# Mutations in a nanobody against a DUF861 protein

The target is a DUF861 domain-containing protein from Alphaproteobacteria, possibly one domain of a longer chain. Its site consists mostly of β-strands, with some adjoining loop residues.

Target sequence: MTETRLDYERDGTTYVGEWAADVGAWRVHYDEWEFCHVLEGVCELTPDGGAPQRYTAGDSFVIEPGFSGVWRVVEPMRKRFVVRIG

Starting nanobody sequence: QVQLQESGGGLVQAGGSLRLSCAKSGRGFIVLKMGWFRQAPGKEREFVAAITWLSGRANYADSVKGRFTILRDKGMNTAYLQMNSLEPEDTAVYYCAALLLPPRTTSVETFWGQGTQVTVSS

Folding the sequences together gives this model.
């Protein structure tokens, strides 16, 4: 189960919100830039051809445009995010 | 699954009006922006209009400013394109496009409708 709440939008290019998810894993691809701040839980992002990168509550990270890989939720998590398109 | 249900096209005389609608279905997808592109025979697909979902701000191609108005109904997840003062040069297939956040990720995806024919006769 996942849940997304969109809090803010500017110029059709910047979106800010909160996302929560239960344990699971799925493929993702980002054409856009995204900043993430983990509020609770644990996730691992594994870039195609790369090693898993683990993040937990209090961590911040950026997903650069072009990222493809697997998003794995290890412990039910919540993040704040900023997506910038273009 | 996401589907964009388009309606409102047809044949109209120059100077007339048509209203296109595009309704998004699919649980868990959040609409960021919706709009229309159009493609005339032998030409590339071109931007027509778009509206942002949260703020409701509209953007238009220069060729349609003052004649077309884009509106949205957040409760129905539906965008509308009111096309007034239509000219033969507006004849094209109009494609609804939606910029969405999928239910399982915060990666952004664009979805396209099947297209709606608009024909403006002299």
């Amino acid at each position: 189960m996942t849940e997304t709440r969109l809090d803010y939008e500017r110029d059709g290019t910047t979106y800010v919100g909160e996302w929560a998810a239960d344990v699971g894993a799925w493929r993702v691809h980002y054409d856009e830039w995204e900043f993430c701040h983990v509020l609770e839980g644990v996730c691992e992002l594994t870039p195609d051809g790369g090693a898993p990168q683990r993040y937990t509550a209090g961590d911040s990270f950026v997903i650069e445009p072009g990222f493809s890989g697997v998003w794995r939720v290890v412990e039910p998590m919540r993040k704040r995010f900023v997506v910038r398109i273009g | 699954q996401v589907q964009l249900q388009e309606s409102g096209g047809g044949l109209v005389q120059a100077g007339g009006s048509l209203r296109l609608s595009c309704a998004k279905s699919g649980r868990g997808f959040i609409v960021l922006k919706m709009g229309w592109f159009r493609q005339a025979p032998g030409k590339e697909r071109e931007f027509v209009a778009a509206i942002t979902w949260l703020s409701g701000r509209a953007n238009y191609a220069d060729s349609v400013k003052g004649r077309f108005t884009i509106l949205r109904d957040k409760g129905m997840n539906t965008a509308y394109l009111q096309m007034n003062s239509l000219e033969p040069e507006d004849t094209a297939v109009y494609y609804c496009a939606a910029l969405l956040l999928p239910p399982r990720t915060t990666s952004v995806e664009t979805f396209w409708g099947q297209g709606t024919q608009v024909t403006v006769s002299s």

Residues are numbered sequentially along each chain, without an antibody numbering scheme. Nothing here is measured in the laboratory: all structures and outcomes are computed predictions.

At the start, the binder's CDR1 rests on target Thr4, Leu6 and Tyr15, and CDR2 meets target Tyr8, Glu9 and Asp11. CDR3 covers a region including target Trp19, Trp26, Tyr30, Phe81 and Ile85. Each variant is built on and compared with the working design, the best one so far.

## 1. R104E

Binder Arg104, in CDR3, lies against target Trp26 and forms a backbone hydrogen bond with it. The R104E variant is predicted to bind about as tightly as the starting design. Glu104 loses the hydrogen bond but keeps the packing, so the sign of the charge appears to matter little. The mutation is not retained here.

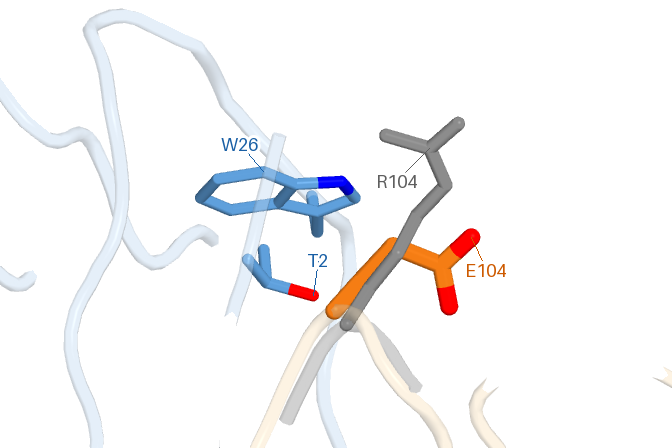
R104E beside target Thr2 and Trp26, with the old side chain gray, the new one orange and target residues blue. These views use one predicted model apiece and draw its polar contacts as dashes; the text goes by what most predictions agree on, which may be fewer bonds.

## 2. R57N

Binder Arg57, in CDR2, forms a salt bridge with target Asp11. R57N is predicted to be a roughly neutral change and is set aside. Asn57 makes no lasting contact with the target, suggesting that the salt bridge contributes little.

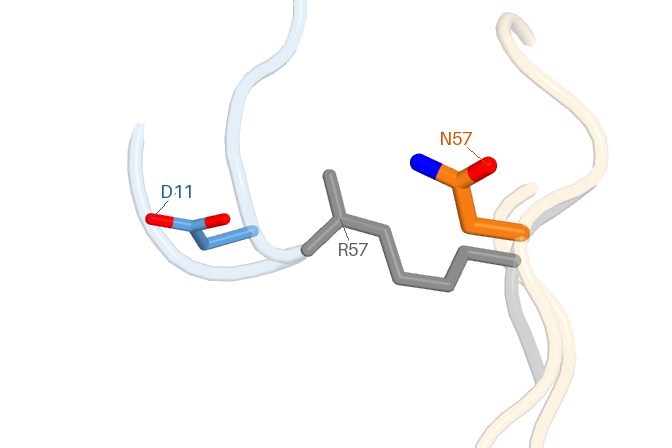
R57N beside target Asp11.

## 3. L54M and R104E

Binder Leu54, in CDR2, contacts target Tyr8 and Glu9, while Arg104 sits on target Trp26. With L54M and R104E, predicted binding improves, and both mutations enter the working design.

Met54 extends its contacts to target Leu6 and Asp7, and Glu104 stays on Trp26. Binder Leu101 also replaces binder Leu32 against target Leu6. Since R104E alone is neutral, the gain probably comes from methionine, whose long, flexible side chain can lie along the strand.

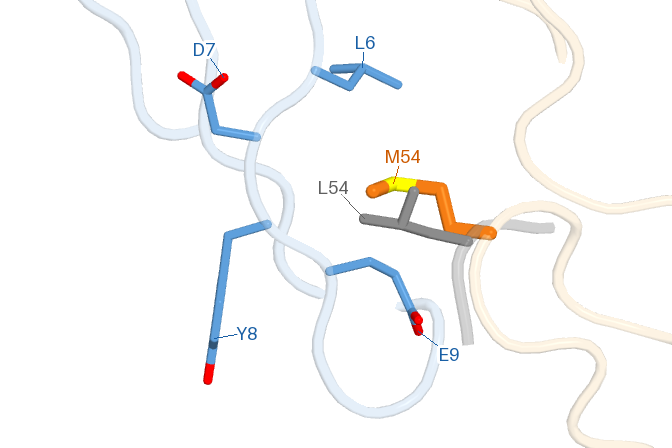
L54M beside target Leu6, Asp7, Tyr8 and Glu9.

## 4. P103V

Binder Pro103, in CDR3, forms a backbone hydrogen bond with target Thr2. Given P103V, the variant is expected to fall short of the working design and is dropped. Val103 keeps that bond and adds one to target Trp19, so the contacts do not explain the decline. Proline's ring may help hold the loop in shape.

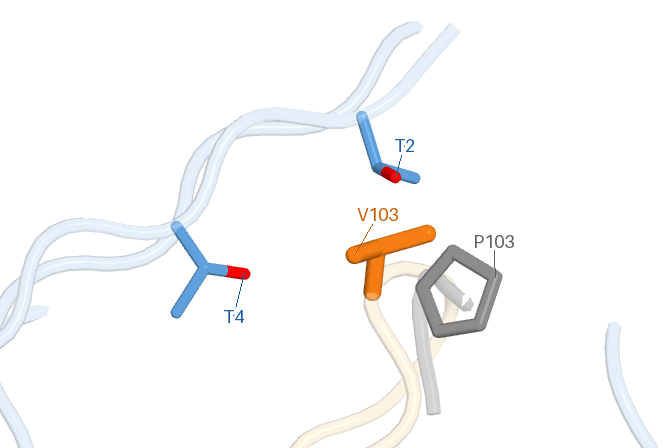
P103V beside target Thr2 and Thr4.

## 5. S55Q

Binder Ser55, in CDR2, hydrogen-bonds to target Glu9. The S55Q variant is modelled to bind about as tightly as the working design, which stands. Gln55 only rests against Glu9, while the backbone of binder Met54 gains a hydrogen bond to it, possibly in compensation. Binder Thr106 loses its hydrogen bond to target Tyr30.

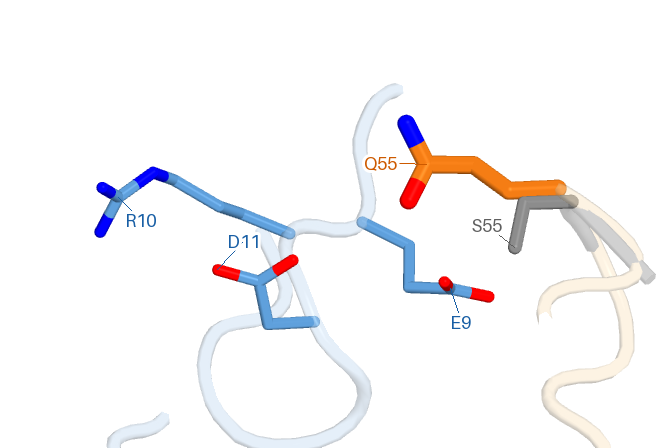
S55Q beside target Glu9, Arg10 and Asp11.

## 6. R57I and P103V

In the working design, binder Arg57 only grazes target Asp11, and the Pro103 backbone bonds to target Thr2. Combining R57I and P103V is predicted to give a poorer binder, and neither is kept.

Ile57 has no stable contact. Val103 makes backbone hydrogen bonds to target Thr2, Thr4 and Trp19, while the bond from binder Thr106 to target Tyr30 disappears. P103V is the likelier cause, as it is also unfavorable alone.

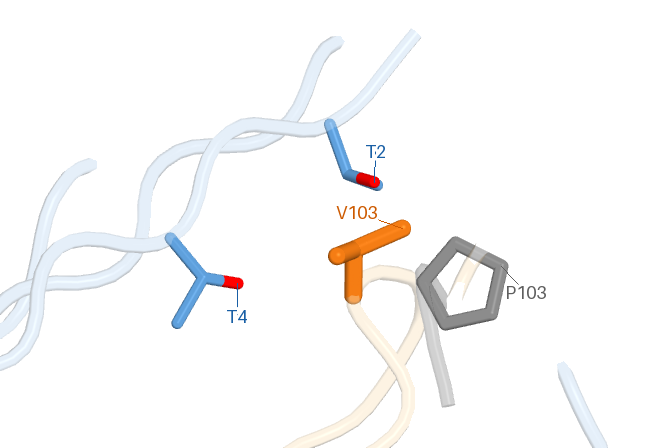
P103V beside target Thr2 and Thr4.

## 7. R57K

R57K keeps the positive charge at a binder position that just reaches target Asp11. Predicted binding holds steady, and the working design is unchanged. Lys57 is similarly marginal, and binder Thr52 gains contact with target Gly12. The charge pair seems too peripheral to matter much.

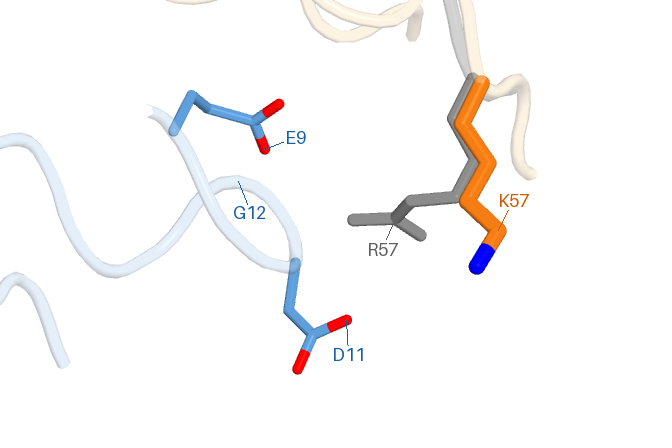
R57K beside target Glu9, Asp11 and Gly12.

## 8. V108Y

Binder Val108, in CDR3, sits against target Glu32 and Ile85, with a backbone hydrogen bond to Glu32. Given V108Y, the variant is expected to fall far short of the working design and is discarded.

Tyr108 keeps these contacts. Binder Ser107 gains hydrogen bonds to target Glu32 and the His29 backbone, while binder Thr106 loses its bond to target Tyr30. These changes do not account for so large a decline, but the bulky ring may fit poorly where a compact valine sits.

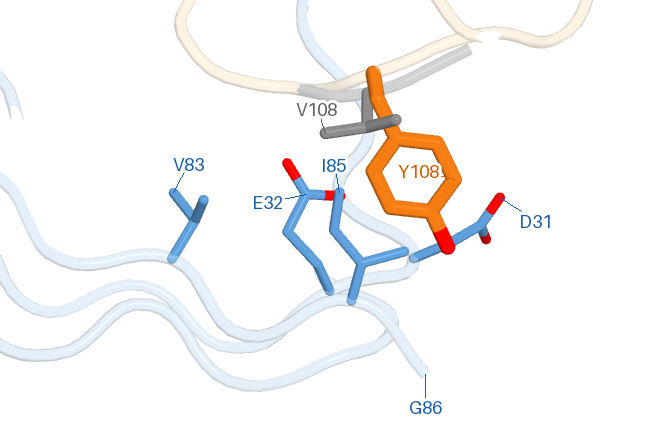
V108Y beside target Asp31, Glu32, Val83, Ile85 and Gly86.

## 9. R57Y

R57Y puts an aromatic ring in place of binder Arg57, which lightly touches target Asp11. The variant is predicted to bind about as tightly as the working design and is not adopted. Tyr57 finds no steady partner. Binder Thr106 again loses its hydrogen bond to target Tyr30, so that loss alone need not weaken predicted binding.

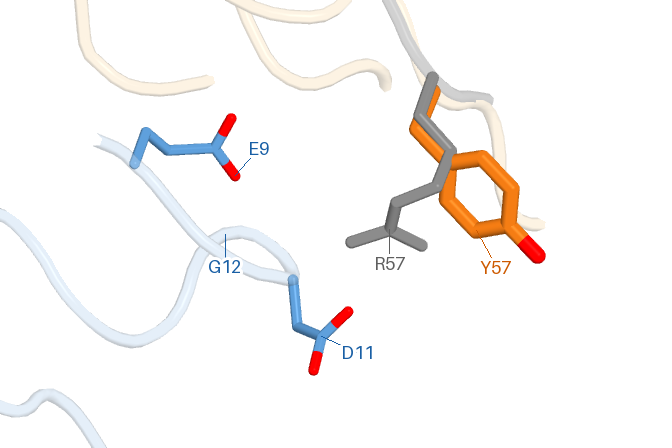
R57Y beside target Glu9, Asp11 and Gly12.

## 10. L32F

Binder Leu32, in CDR1, contacts target Tyr15 through packing and a backbone hydrogen bond. L32F is computed to be a change for the worse, so leucine stays.

Phe32 touches target Leu6 and Tyr15 but lacks the hydrogen bond. Binder Leu101 shifts from target Leu6 to Thr4, and binder Lys33 and Glu104 lose contact with target Gly12 and Trp26, respectively. New hydrogen bonds join binder Thr52 to target Glu9 and binder Thr105 to target Trp19. The larger ring may displace its neighbors and disturb the wider fit.

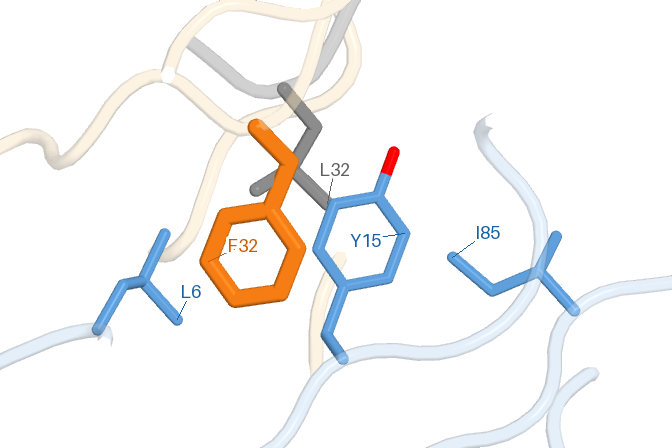
L32F beside target Leu6, Tyr15 and Ile85.

## 11. L101M

Binder Leu101, in CDR3, rests on target Leu6. With L101M, predicted binding improves, and the mutation joins the working design. Met101 keeps Leu6 and also reaches target Phe81. Its unbranched side chain probably fills the space between these hydrophobic residues more fully, and sulfur pairs well with aromatic rings.

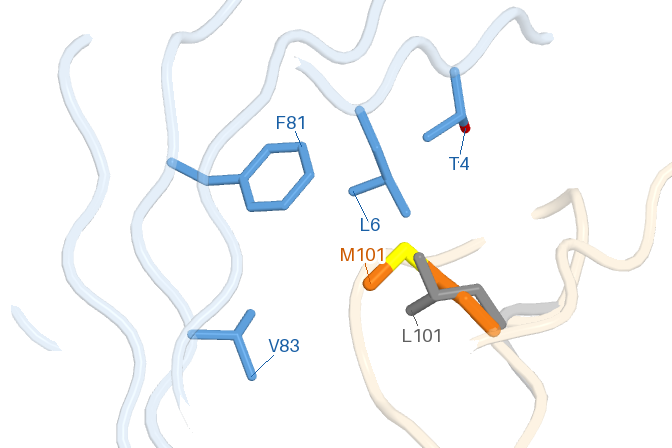
L101M beside target Thr4, Leu6, Phe81 and Val83.

## 12. R57Y and S107G

Binder Arg57 brushes target Asp11, and Ser107, in CDR3, lies against target Tyr30. Given R57Y and S107G, the variant is expected to bind less well than the working design, and both are dropped.

Tyr57 makes no stable contact, and Gly107 only skims target His29, Tyr30 and Glu34. Binder Thr105 gains a hydrogen bond to target Tyr30, but binder Met101 leaves target Leu6, and binder Val108 loses both target Ile85 and its backbone bond to Glu32. R57Y is neutral in variant 9, so glycine loosening CDR3 is a plausible cause, although S107G is not tested alone.

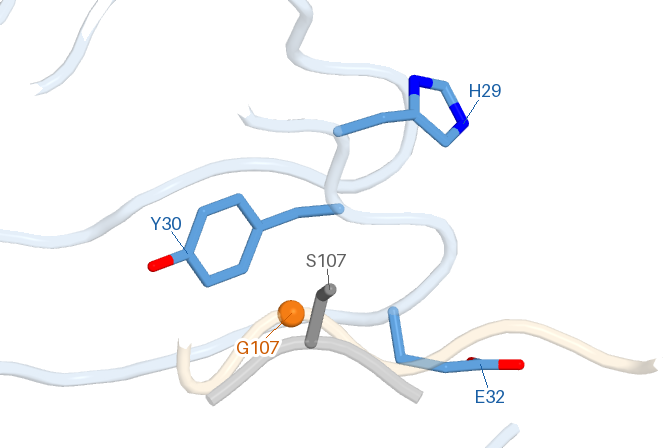
S107G beside target His29, Tyr30 and Glu32.

## 13. I30F and R57Q

Binder Ile30, in CDR1, contacts target Thr4 and Leu6, while Arg57 is at the fringe of target Asp11. The variant with I30F and R57Q is predicted to bind about as tightly as the working design, which stands. Phe30 keeps only Thr4, Gln57 remains marginal, and binder Pro103 gains a backbone hydrogen bond to target Trp19. The larger ring appears to add no useful packing.

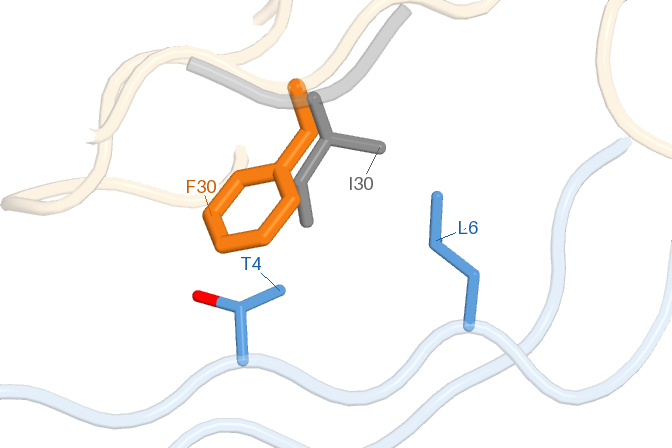
I30F beside target Thr4 and Leu6.

## 14. T52I

Binder Thr52, in CDR2, makes only glancing contact with target Glu9 and Gly12. T52I is predicted to give a better binder and is carried forward.

Ile52 packs against target Glu9, Asp11 and Gly12. Binder Met54 now reaches target Tyr15, and binder Pro103 bonds to target Trp19 through its backbone. Binder Lys33 loses target Gly12, and binder Ser55 loses its hydrogen bond to target Glu9. Although this part of the target is acidic, its backbone and side-chain carbons offer surface that a nonpolar residue probably covers better than threonine.

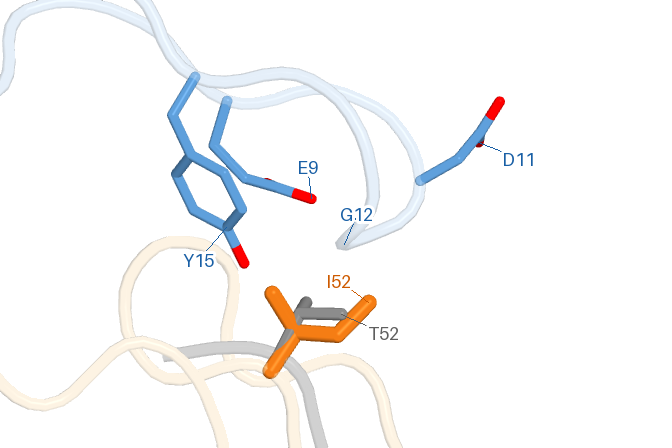
T52I beside target Glu9, Asp11, Gly12 and Tyr15.

## 15. P103V and S107T

Binder Pro103 now has backbone hydrogen bonds to target Thr2 and Trp19, and Ser107 rests on target Tyr30. With P103V and S107T, predicted binding holds steady, and neither is adopted.

Val103 adds a backbone bond to target Thr4, and Thr107 adds contact with target Val28. Binder Glu104 and Thr105 gain interactions with target Trp26, while binder Ile30 loses target Leu6. The extra packing may offset the cost of replacing proline.

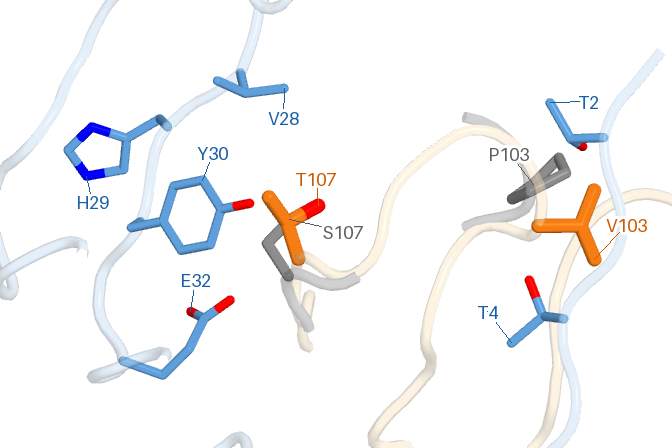
P103V and S107T beside target Thr2, Thr4, Val28, His29, Tyr30 and Glu32.

## 16. S107F and V108L

Binder Ser107 contacts target Tyr30, and Val108 contacts target Glu32 and Ile85. Given S107F and V108L, the variant is expected to trail the working design and is set aside.

The old contacts persist, with Phe107 adding target Val28 and His29 and Leu108 adding target Val83. Broader contact thus brings no predicted benefit. Crowding would be consistent with V108Y, but the effects of the two mutations cannot be separated.

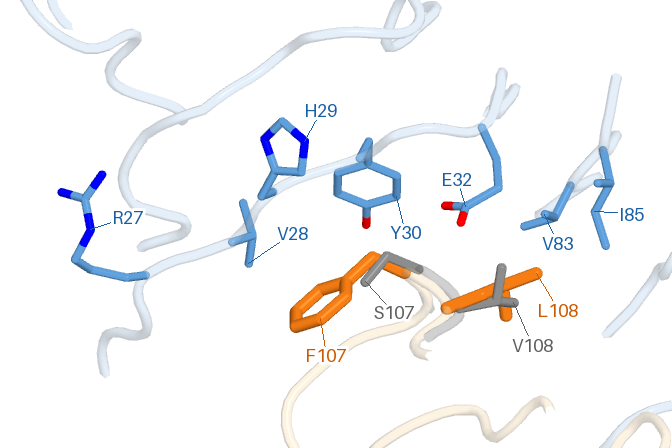
S107F and V108L beside target Arg27, Val28, His29, Tyr30, Glu32, Val83 and Ile85.

## 17. P103V

P103V is applied alone to the current working design, where binder Pro103 bonds to target Thr2 and Trp19. The variant is predicted to bind less tightly, so proline stays.

Val103 again adds a backbone bond to target Thr4. Binder Lys33 and Leu99 gain contact with target Gly12 and Ile85, respectively, while binder Ile30 loses target Leu6 and binder Thr106 loses its bond to target Tyr30. Proline's rigidity may be worth more than the extra hydrogen bond, with variant 15 as a case where another mutation could compensate.

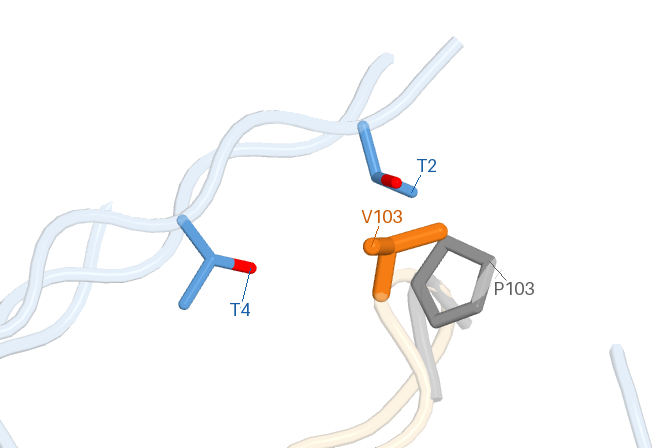
P103V beside target Thr2 and Thr4.

## 18. I52V and R57S

Binder Ile52 covers target Glu9, Asp11 and Gly12, and Arg57 again forms a salt bridge with Asp11. Together, I52V and R57S are computed to be about neutral and are not retained. Val52 keeps Glu9 and Gly12, Ser57 has no lasting contact, and binder Lys33 regains target Gly12. A branched nonpolar residue at binder position 52 seems sufficient, even without contact to Asp11.

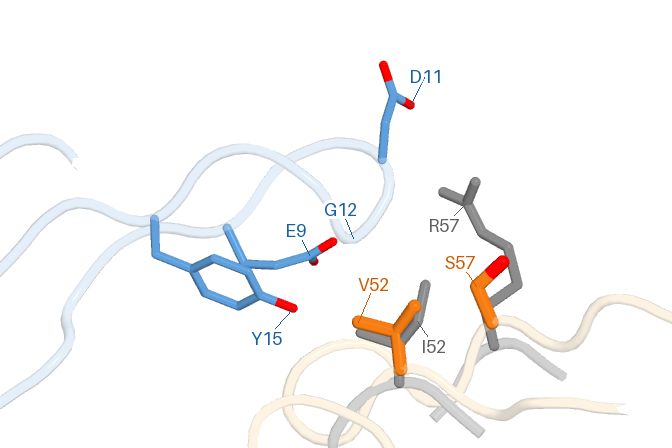
I52V and R57S beside target Glu9, Asp11, Gly12 and Tyr15.

## 19. S107T

S107T adds a methyl group to binder Ser107, which lies against target Tyr30. Predicted binding is essentially unchanged, and serine is kept. Thr107 gains target Val28, while binder Ile30 loses target Leu6, and binder Pro103 and Thr106 lose hydrogen bonds to target Trp19 and Tyr30, respectively. Threonine appears tolerated, but this result leaves its apparent compensation for P103V unexplained.

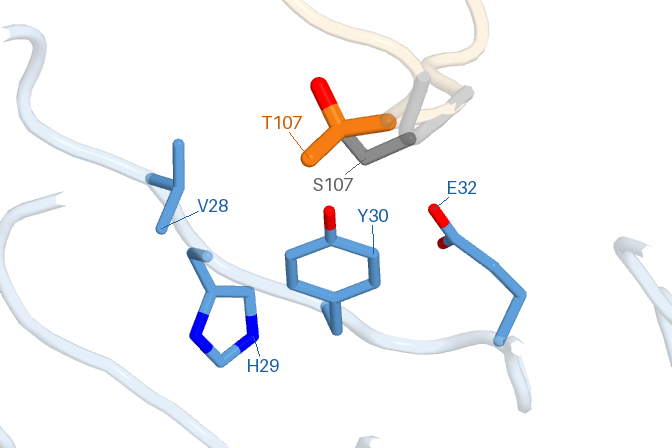
S107T beside target Val28, His29, Tyr30 and Glu32.

## Final design and target preferences

The best design is variant 14, carrying T52I, L54M, L101M and R104E. It is predicted to bind far better than the starting nanobody, with a confidently modelled interface.

Final sequence: QVQLQESGGGLVQAGGSLRLSCAKSGRGFIVLKMGWFRQAPGKEREFVAAIIWMSGRANYADSVKGRFTILRDKGMNTAYLQMNSLEPEDTAVYYCAALLMPPETTSVETFWGQGTQVTVSS

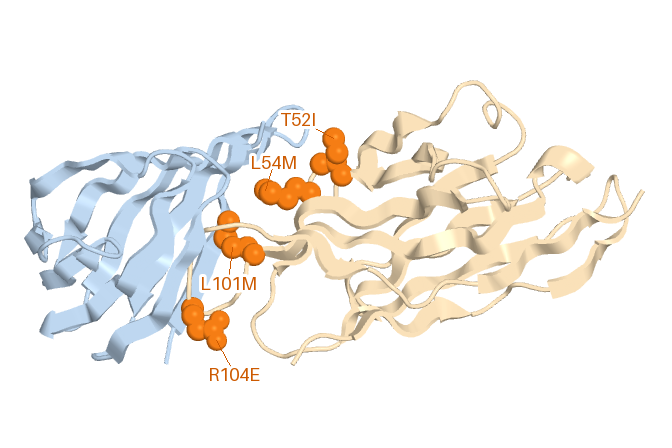
The final complex, with the target pale blue, the binder pale orange and side chains that differ from the start as orange spheres.

The predictions favor closely fitted nonpolar side chains: methionine at binder position 54 along target Leu6 to Glu9, methionine at 101 between target Leu6 and Phe81, and isoleucine or perhaps valine at 52 against target Glu9 and Gly12. Binder Thr106 looks like a polar anchor, packing against target Trp19 and Phe81 and hydrogen-bonding to Tyr30, Glu34 and Lys79, although it is never mutated.

The predictions also favor keeping binder Leu32, Pro103 and Val108, with serine or threonine at 107. Binder positions 55, 57 and 104 tolerate the single mutations tried, so charge pairing with target Asp11 appears optional. The changes to avoid are aromatic rings at binder positions 32 and especially 108, valine alone at 103 and, less certainly, glycine at 107 or bulkier residues at 107 and 108 together.